# Fitting an antibody to phosphatidylethanolamine-binding protein

How do you grip a surface that is oily in one place and charged right next door? This site on phosphatidylethanolamine-binding protein, built mostly from loops, mixes phenylalanines and prolines with histidines, acids and bases. A binder has to cover the nonpolar parts without stranding polar groups away from water.

The target sequence: MSSTAFADGASIPRRYTCDGENVSPPLDFDGVPGDAAELVVLVEDPDAPHGTFVHWVVWGIDPHETALGTGELPSGAEQGRNSFGKRGYGGPCPPKGKSHRYVFSVLAADAKPTLPQGASADDVKRALTGHTAAYGTLTGRYGR

The starting antibody variable domains: VH: QITLKESGPTLVKPTQTLTLTCTFSGFSLDDGEVYVSWIRQPPGKALEWLASILSDDVKFYNPSLKSRLTVTKDTSKNQVVLTMTNMDPVDTATYYCARNDDGGFDYWGQGTLVTVSS VL: DIQMTQSPSSLSTSVGDRVTITCRASQDIKNRLAWYQQKPGKAPKLLIYDATSLHSGVASRFSGSGSGTDFTFTISSLQPEDVATYFCQQRFSSHYTFGQGTKLEIK

Folding the sequences together gives this model.
Amino acid sequence: MSSTAFADGASIPRRYTCDGENVSPPLDFDGVPGDAAELVVLVEDPDAPHGTFVHWVVWGIDPHETALGTGELPSGAEQGRNSFGKRGYGGPCPPKGKSHRYVFSVLAADAKPTLPQGASADDVKRALTGHTAAYGTLTGRYGR
Amino acid sequence: QITLKESGPTLVKPTQTLTLTCTFSGFSLDDGEVYVSWIRQPPGKALEWLASILSDDVKFYNPSLKSRLTVTKDTSKNQVVLTMTNMDPVDTATYYCARNDDGGFDYWGQGTLVTVSS
Amino acid sequence: DIQMTQSPSSLSTSVGDRVTITCRASQDIKNRLAWYQQKPGKAPKLLIYDATSLHSGVASRFSGSGSGTDFTFTISSLQPEDVATYFCQQRFSSHYTFGQGTKLEIK
Repeated sequence: MSSTAFADGASIPRRYTCDGENVSPPLDFDGVPGDAAELVVLVEDPDAPHGTFVHWVVWGIDPHETALGTGELPSGAEQGRNSFGKRGYGGPCPPKGKSHRYVFSVLAADAKPTLPQGASADDVKRALTGHTAAYGTLTGRYGR
Repeated sequence: QITLKESGPTLVKPTQTLTLTCTFSGFSLDDGEVYVSWIRQPPGKALEWLASILSDDVKFYNPSLKSRLTVTKDTSKNQVVLTMTNMDPVDTATYYCARNDDGGFDYWGQGTLVTVSS
Repeated sequence: DIQMTQSPSSLSTSVGDRVTITCRASQDIKNRLAWYQQKPGKAPKLLIYDATSLHSGVASRFSGSGSGTDFTFTISSLQPEDVATYFCQQRFSSHYTFGQGTKLEIK
């Protein structure tokens, strides 16, 4: 997984954070197995209080998608509940004076999980146990 | 400046419900990945974390007390409310609210002593 | 829940002395440990986060070390204003727990 907005380990531009437009960054996928049934995207902050903070949960992405544009949700994809208590993307918003890591993950599933609307990241991970054919990550940082 | 202040009754009878309000300024719960937390301390004893809240859907409770605790927020007033049911004399403590940041509780209220006595 | 055990429970020493307080977790908590100072009648004050990082505005005589299950808090040269109770806290699990505290006094 990569992004045209930032390199792995680099700063996430303000546009994609709570200090800007608060929209999902562009994401590029490569190396997706030919037998993938769907793609799942997770965005997580491992540096937040009370464990990992979930910024975005997406499933049902067509495995032939090679990219997501800024703020894009492909037809047929579903969004889950993030740790802000909302469905969809909530951008990086660390405490002022702090910098956190934001891990973008793509999982290529070999089966389509059955998930309710508003499913959590834990629900998605549980449904994908034993069904993840490939995995990719992109890590960004953001400090306020 | 970040400040927090606890308010509510200082004397509660056994079996009654305690309601405490944390009023804070200098930050918002919508302003990032921070929580407001409630911590208590019986006189001369260790700190005990009670609950944390970011939103109505994102809350954490001390498992030993979860059945007695409810935490809610009013973002428009910068307030968090703790409710604790079935109070007992062993619940006598100073109750604090604090900002819960990645590394720790970095800003605290002054605390309010709640005495549970008939 | 993760139990945090502090040693010693109390300590009496002289101004200028090096002070060492330990904290042991019942399981691996990585570096997710904070140290607090609490003076009588006051709220706790965060001193150290992530086991070793000094919180903003905290004097450099305070330090922390360790990872996993065994952690150490050190005051390099005790000052009169350092008389307080010190607490460790794990932040690894979503259910925070504190050590029982170490009361520090001056002889």

All structures and binding effects here were computed, and none has been checked by experiment. H: and L: mark the antibody's heavy and light chains, target residues carry no prefix, and numbering runs sequentially along each chain.

At the start, several antibody residues surrounded the target's His50, while heavy-chain loops reached toward Phe53, Phe84 and the stretch from Cys93 to Lys98. Each variant was built on the current lead, initially this starting design, and compared with it.

Variant 1. The edits: H:Leu54→Asn and L:Tyr96→Gly. The predicted hold on the target: tighter. H:Leu54 had rested against Phe53 and Phe84, and L:Tyr96 had touched His50 and hydrogen-bonded to its backbone. Neither replacement kept a steady contact, but H:Val58 now met Phe53, H:Asp31 met Lys96 and H:Asp102 met Lys98. Perhaps the loops settled differently, though neither edit can be credited alone. Both were carried forward.

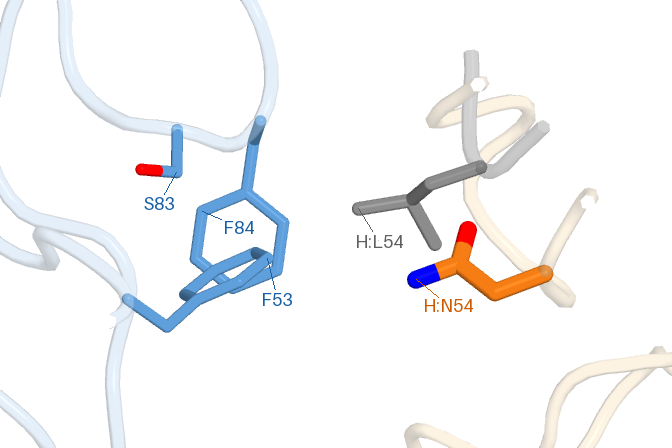
H:Leu54→Asn beside Phe53, Ser83 and Phe84, with the old side chain gray, the new one orange and target residues blue. Only one of the repeated predictions is pictured each time, with dashes for its possible hydrogen bonds; the description keeps to bonds found in a majority of the models.

Variant 2. Modeling suggested that, with H:Asp56→Phe, the binder gained a great deal of affinity. The aspartate had lain against Phe84, and the new ring reached both Phe84 and Cys93. A carboxylate is costly to strip of water, so an aromatic side chain probably suited this oily patch much better. This became the current lead.

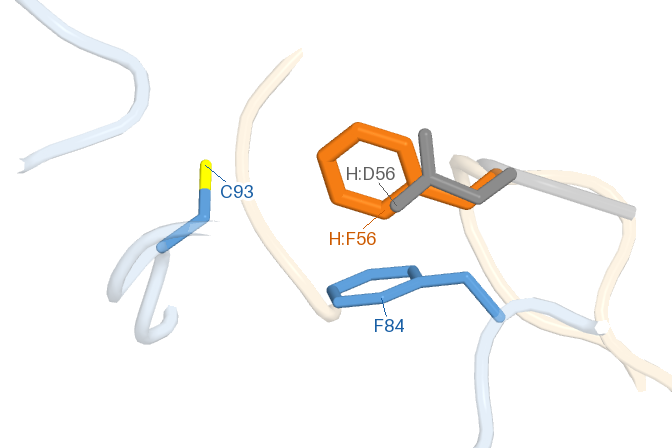
H:Asp56→Phe with the target's Phe84 and Cys93.

Variant 3. For H:Tyr35→Trp with L:Arg91→Trp, we'd expect binding far weaker than the current lead's. H:Trp35 touched Pro49 and His50 just as the tyrosine had, and L:Trp91, like the arginine, only grazed the target. Elsewhere, H:Asp31 lost its salt bridge to Arg144 and H:Val58 left Phe84. The bulkier rings may have nudged the interface out of register.

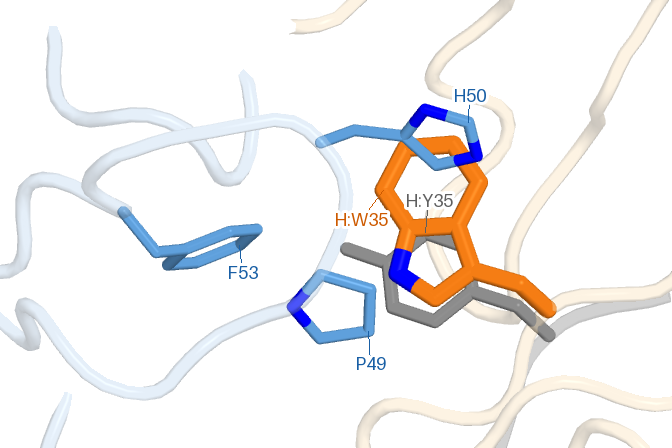
H:Tyr35→Trp near Pro49, His50 and Phe53.

Variant 4. Predicted affinity following H:Val58→His and L:Arg91→Ser turned out much lower. The valine had contacted Phe53 and Phe84; histidine kept Phe53 but traded Phe84 for Ser83, whose backbone it hydrogen-bonded. H:Phe56 also lost Cys93, and L:Ser91 made no lasting contact. The new polar bond may not have repaid the disturbed packing, although the missing arginine could also have mattered.

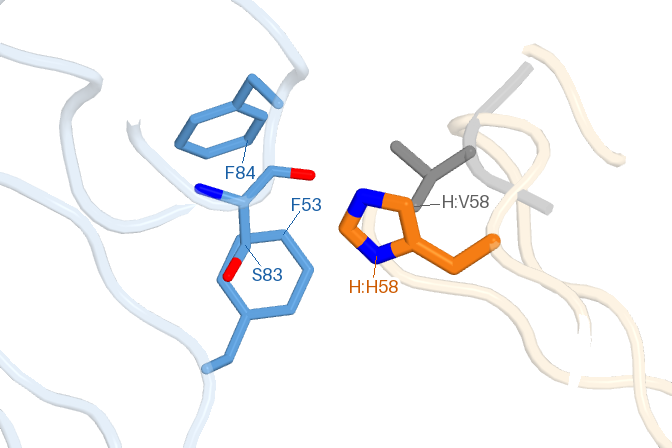
H:Val58→His alongside Phe53, Ser83 and Phe84.

Variant 5. Introduced into the binder, L:Ser94→His left the computed affinity about the same. Histidine preserved the backbone hydrogen bond to His50, added another and leaned against His50 and Gly51. Meanwhile, H:Asn100 lost its own bond to His50, so gains and losses may have canceled. The edit was not kept.

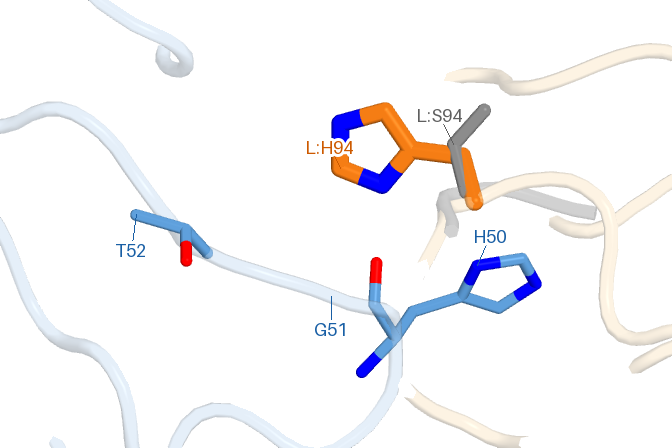
L:Ser94→His next to His50, Gly51 and Thr52.

Variant 6. The edits: H:Ser52→Glu and H:Phe56→Arg. The predicted grip: far looser. H:Ser52 had hydrogen-bonded to His50, and H:Phe56 had covered Phe84 and Cys93. The variant could not be placed reliably on the target, so its contacts are unknown. Crowding His50 and putting charge back on the oily patch are both plausible causes.

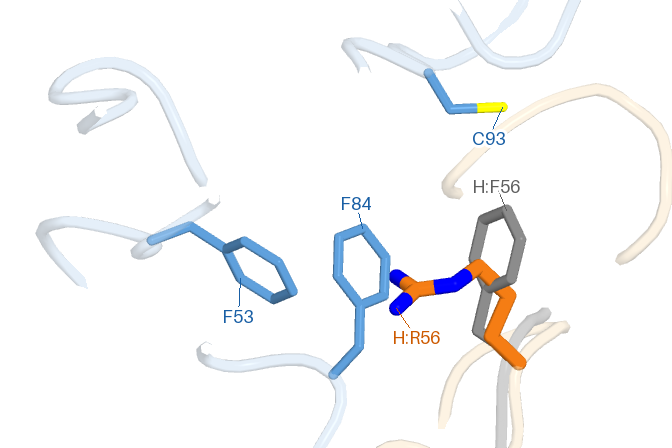
H:Phe56→Arg, laid onto the current lead's pose, with Phe53, Phe84 and Cys93.

Variant 7. With H:Phe60→Asp and H:Asp102→Tyr, modeling suggested a large loss of affinity. These edits removed a ring that had flanked His50 and an acid that had hydrogen-bonded to the target's His100. No trustworthy bound arrangement emerged, and either loss could have been responsible.

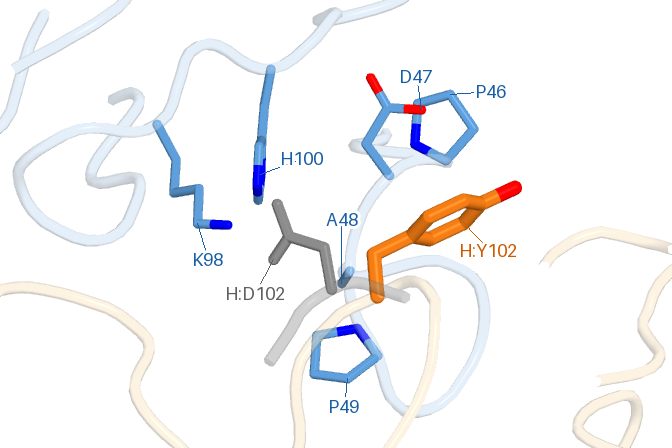
H:Asp102→Tyr among target residues including Asp47, Pro49, Lys98 and His100.

Variant 8. For H:Asn100→Val, we'd expect weaker binding than the current lead's. Asparagine had hydrogen-bonded to His50, whereas valine, whose side chain cannot, sat against Pro49. New light-chain contacts with Pro49 and His50 apparently did not compensate. This suggests the position prefers a polar side chain, although variant 5 lost the same bond without a net penalty.

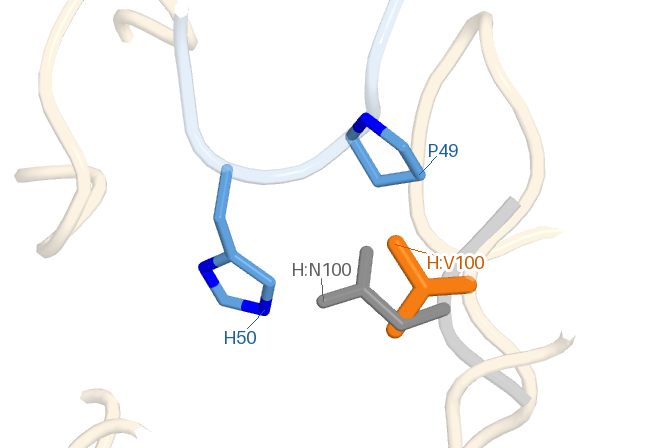
H:Asn100→Val beside Pro49 and His50.

Variant 9. Computed affinity after H:Phe56→Tyr and H:Asp102→Thr came out essentially unchanged. Tyrosine covered Phe84 and Cys93 as phenylalanine had, while threonine kept the hydrogen bond to His100 and also touched Lys98. Each replacement seemed able to do its predecessor's job, and neither was carried forward.

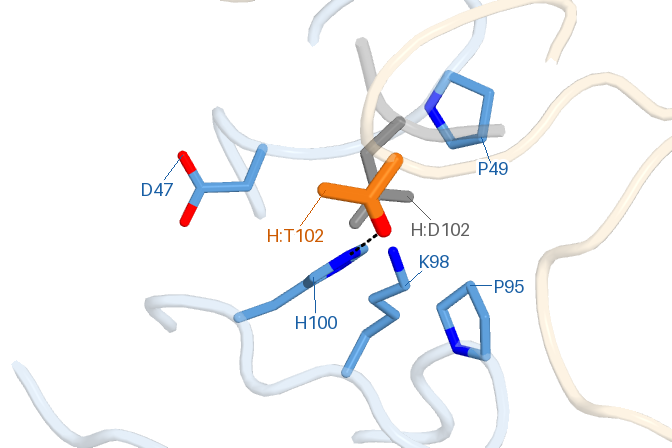
H:Asp102→Thr with Asp47, Pro49, Pro95, Lys98 and His100.

Variant 10. Introducing H:Glu33→Met gave a predicted affinity that was roughly conserved. Glutamate had sat near the like-charged Asp45. Methionine removed that pairing, reached Phe53 and Phe84 and kept the backbone hydrogen bond with Cys93. However, H:Asp31 lost its salt bridge to Arg144 and H:Val58 left Phe53, possibly offsetting the benefit. The current lead stayed.

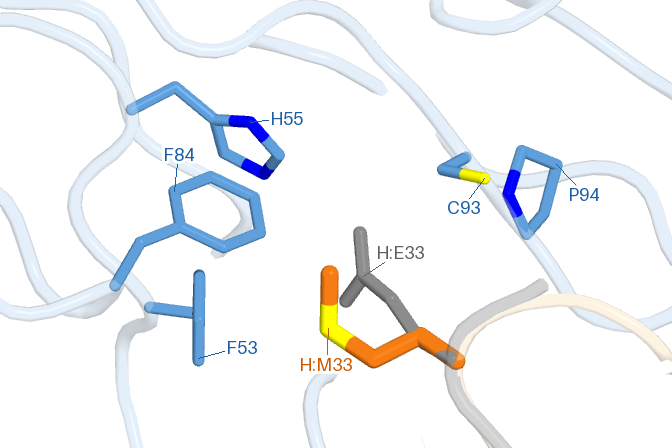
H:Glu33→Met amid Phe53, His55, Phe84, Cys93 and Pro94.

Variant 11. The edits: H:Gly32→Arg and H:Val58→Trp. The modeled hold: much looser. The glycine had skimmed Cys93, Pro94, Pro95 and Arg144, and the valine had nestled against Phe53 and Phe84. Both replacements were far larger and may not have fitted, but there was no dependable model of the complex to confirm it.

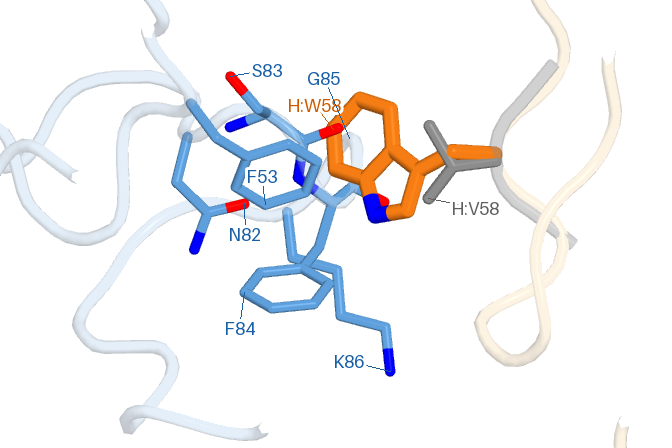
H:Val58→Trp, superimposed on the current lead's pose, near Phe53 and the stretch from Asn82 to Lys86.

Variant 12. Modeling suggested that, upon L:Ser93→Asn, the binder retained its affinity. Both residues merely brushed His50 and Gly51, so the swap probably had little to act on. Serine stayed.

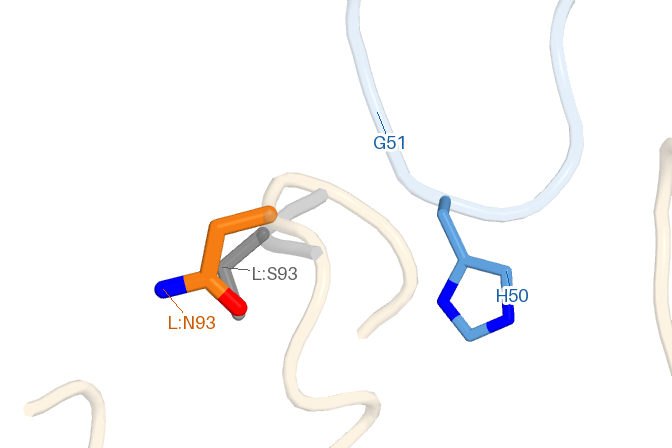
L:Ser93→Asn by His50 and Gly51.

Variant 13. For H:Glu33→Arg with H:Tyr35→Trp, we'd expect binding to fall well below the current lead's. Arginine turned the repulsion with Asp45 into a salt bridge and hydrogen-bonded to His55, while tryptophan added Phe53 to the tyrosine's contacts. The losses elsewhere matched those tolerated in variant 10, so the contacts don't explain the drop. H:Trp35 also appeared in variant 3, making it a suspect, though it was never tried alone.

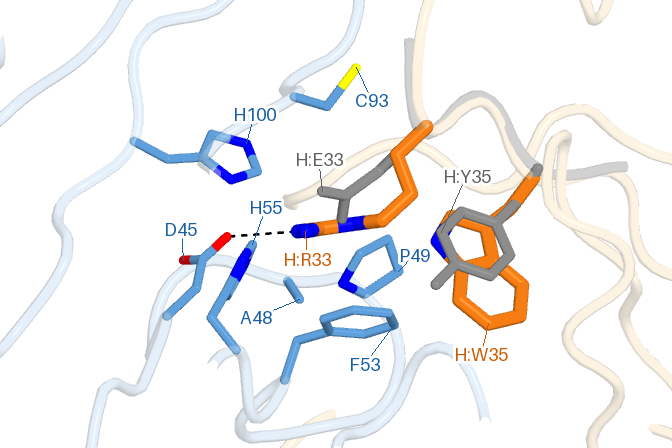
H:Glu33→Arg and H:Tyr35→Trp with target residues including Asp45, Pro49, Phe53 and His55.

Variant 14. Predicted affinity following H:Glu33→Met and H:Phe60→Tyr turned out higher. Methionine again replaced the acid near Asp45 and reached Phe53 and Phe84, while tyrosine lay against His50 as phenylalanine had. Since methionine alone had been neutral, the tyrosine seems to have tipped the balance, by itself or in combination, although its hydroxyl showed no new bond to the target. Both edits entered the current lead.

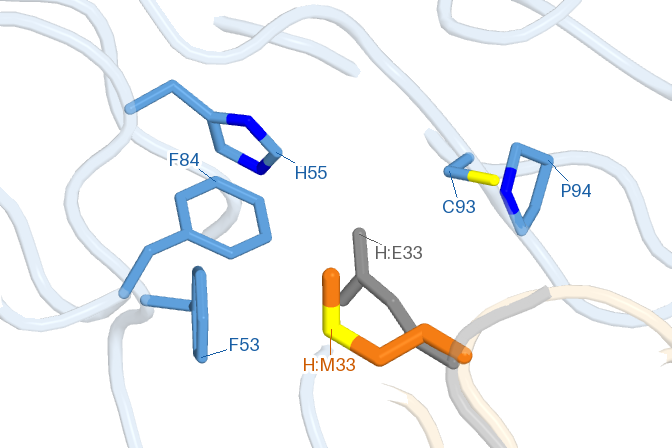
H:Glu33→Met with Phe53, His55, Phe84, Cys93 and Pro94.

Variant 15. Introduced together, H:Gly32→Asp and H:Ser52→Thr badly compromised the computed affinity. Where glycine had made only glancing contact, aspartate formed salt bridges with Lys96 and Arg144, and threonine kept serine's bond to His50. But the backbone hydrogen bonds from H:Asp31 to Lys96 and H:Met33 to Cys93 disappeared. The loop may need glycine's flexibility, though threonine's extra methyl could also have cost something.

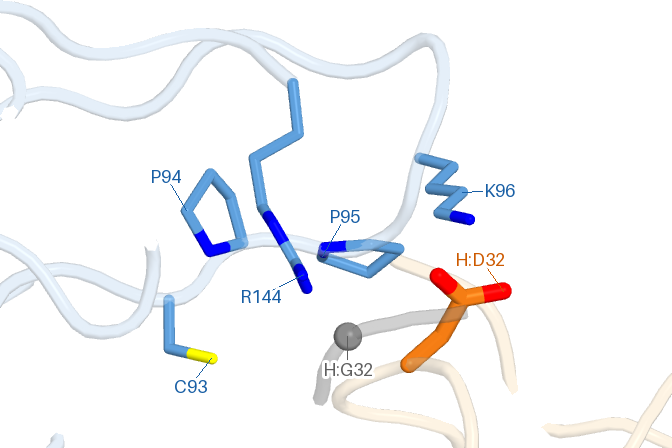
H:Gly32→Asp near Cys93, Pro94, Pro95, Lys96 and Arg144.

Variant 16. The edits: H:Gly32→Gln and H:Val34→Trp. The expected hold: far looser. Glutamine only skirted the target, and tryptophan lost the valine's faint contact with Pro95. H:Asp31 gave up its backbone bond and salt bridge with Lys96, while H:Met33 traded Phe53 for Pro94 and Pro95. Either edit may have distorted the loop.

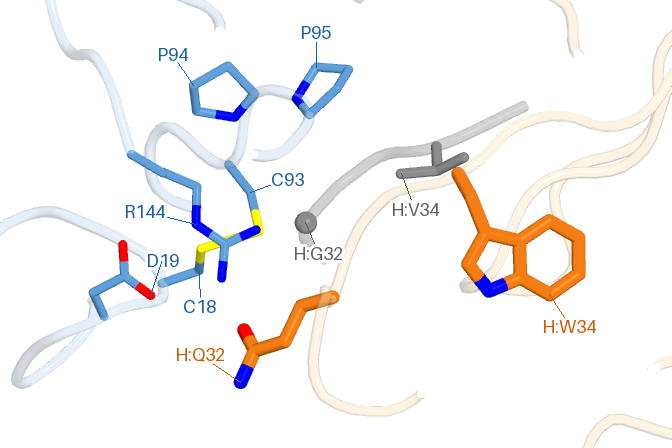
H:Gly32→Gln and H:Val34→Trp with Cys18, Asp19, Cys93, Pro94, Pro95 and Arg144.

The best design overall was variant 14, predicted to bind far more strongly than the start. It carried H:Leu54→Asn, L:Tyr96→Gly, H:Asp56→Phe, H:Glu33→Met and H:Phe60→Tyr.

Its sequence: VH: QITLKESGPTLVKPTQTLTLTCTFSGFSLDDGMVYVSWIRQPPGKALEWLASINSFDVKYYNPSLKSRLTVTKDTSKNQVVLTMTNMDPVDTATYYCARNDDGGFDYWGQGTLVTVSS VL: DIQMTQSPSSLSTSVGDRVTITCRASQDIKNRLAWYQQKPGKAPKLLIYDATSLHSGVASRFSGSGSGTDFTFTISSLQPEDVATYFCQQRFSSHGTFGQGTKLEIK

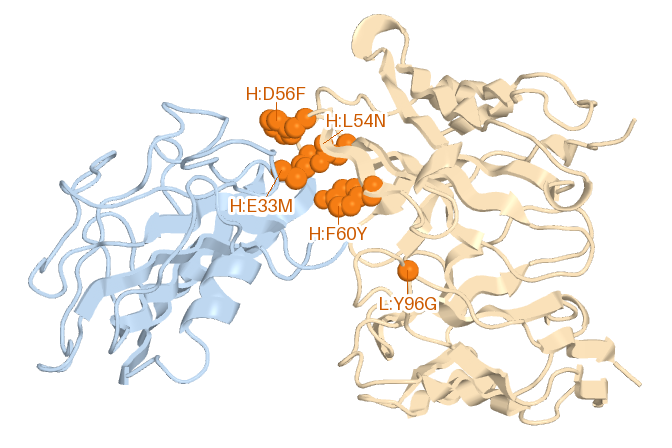
The final complex, with the target pale blue, the binder pale orange and side chains that differ from the start as orange spheres.

So what does this target want? The predictions favor nonpolar cover for Phe53, Phe84 and Cys93. The clearest case is an aromatic ring at H:56, where tyrosine also seemed acceptable, supported by H:Met33 and a compact H:Val58. Around His50, they favor the rings of H:Tyr35, H:Trp49 and H:Tyr60, with hydrogen bonds from H:Ser52, H:Asn100 and the L:Ser94 backbone. On the polar side, they favor acids at H:31 and H:101 facing Lys96 and Lys98, and a hydrogen-bonding side chain at H:102 for His100.

The models argue against charge at H:56 and valine at H:100. More tentatively, because these edits came in pairs, they discourage replacing H:Gly32 or L:Arg91 and enlarging H:Tyr35 or H:Val58. They also give little reason to chase new salt bridges, which appeared in variants predicted to bind far more weakly.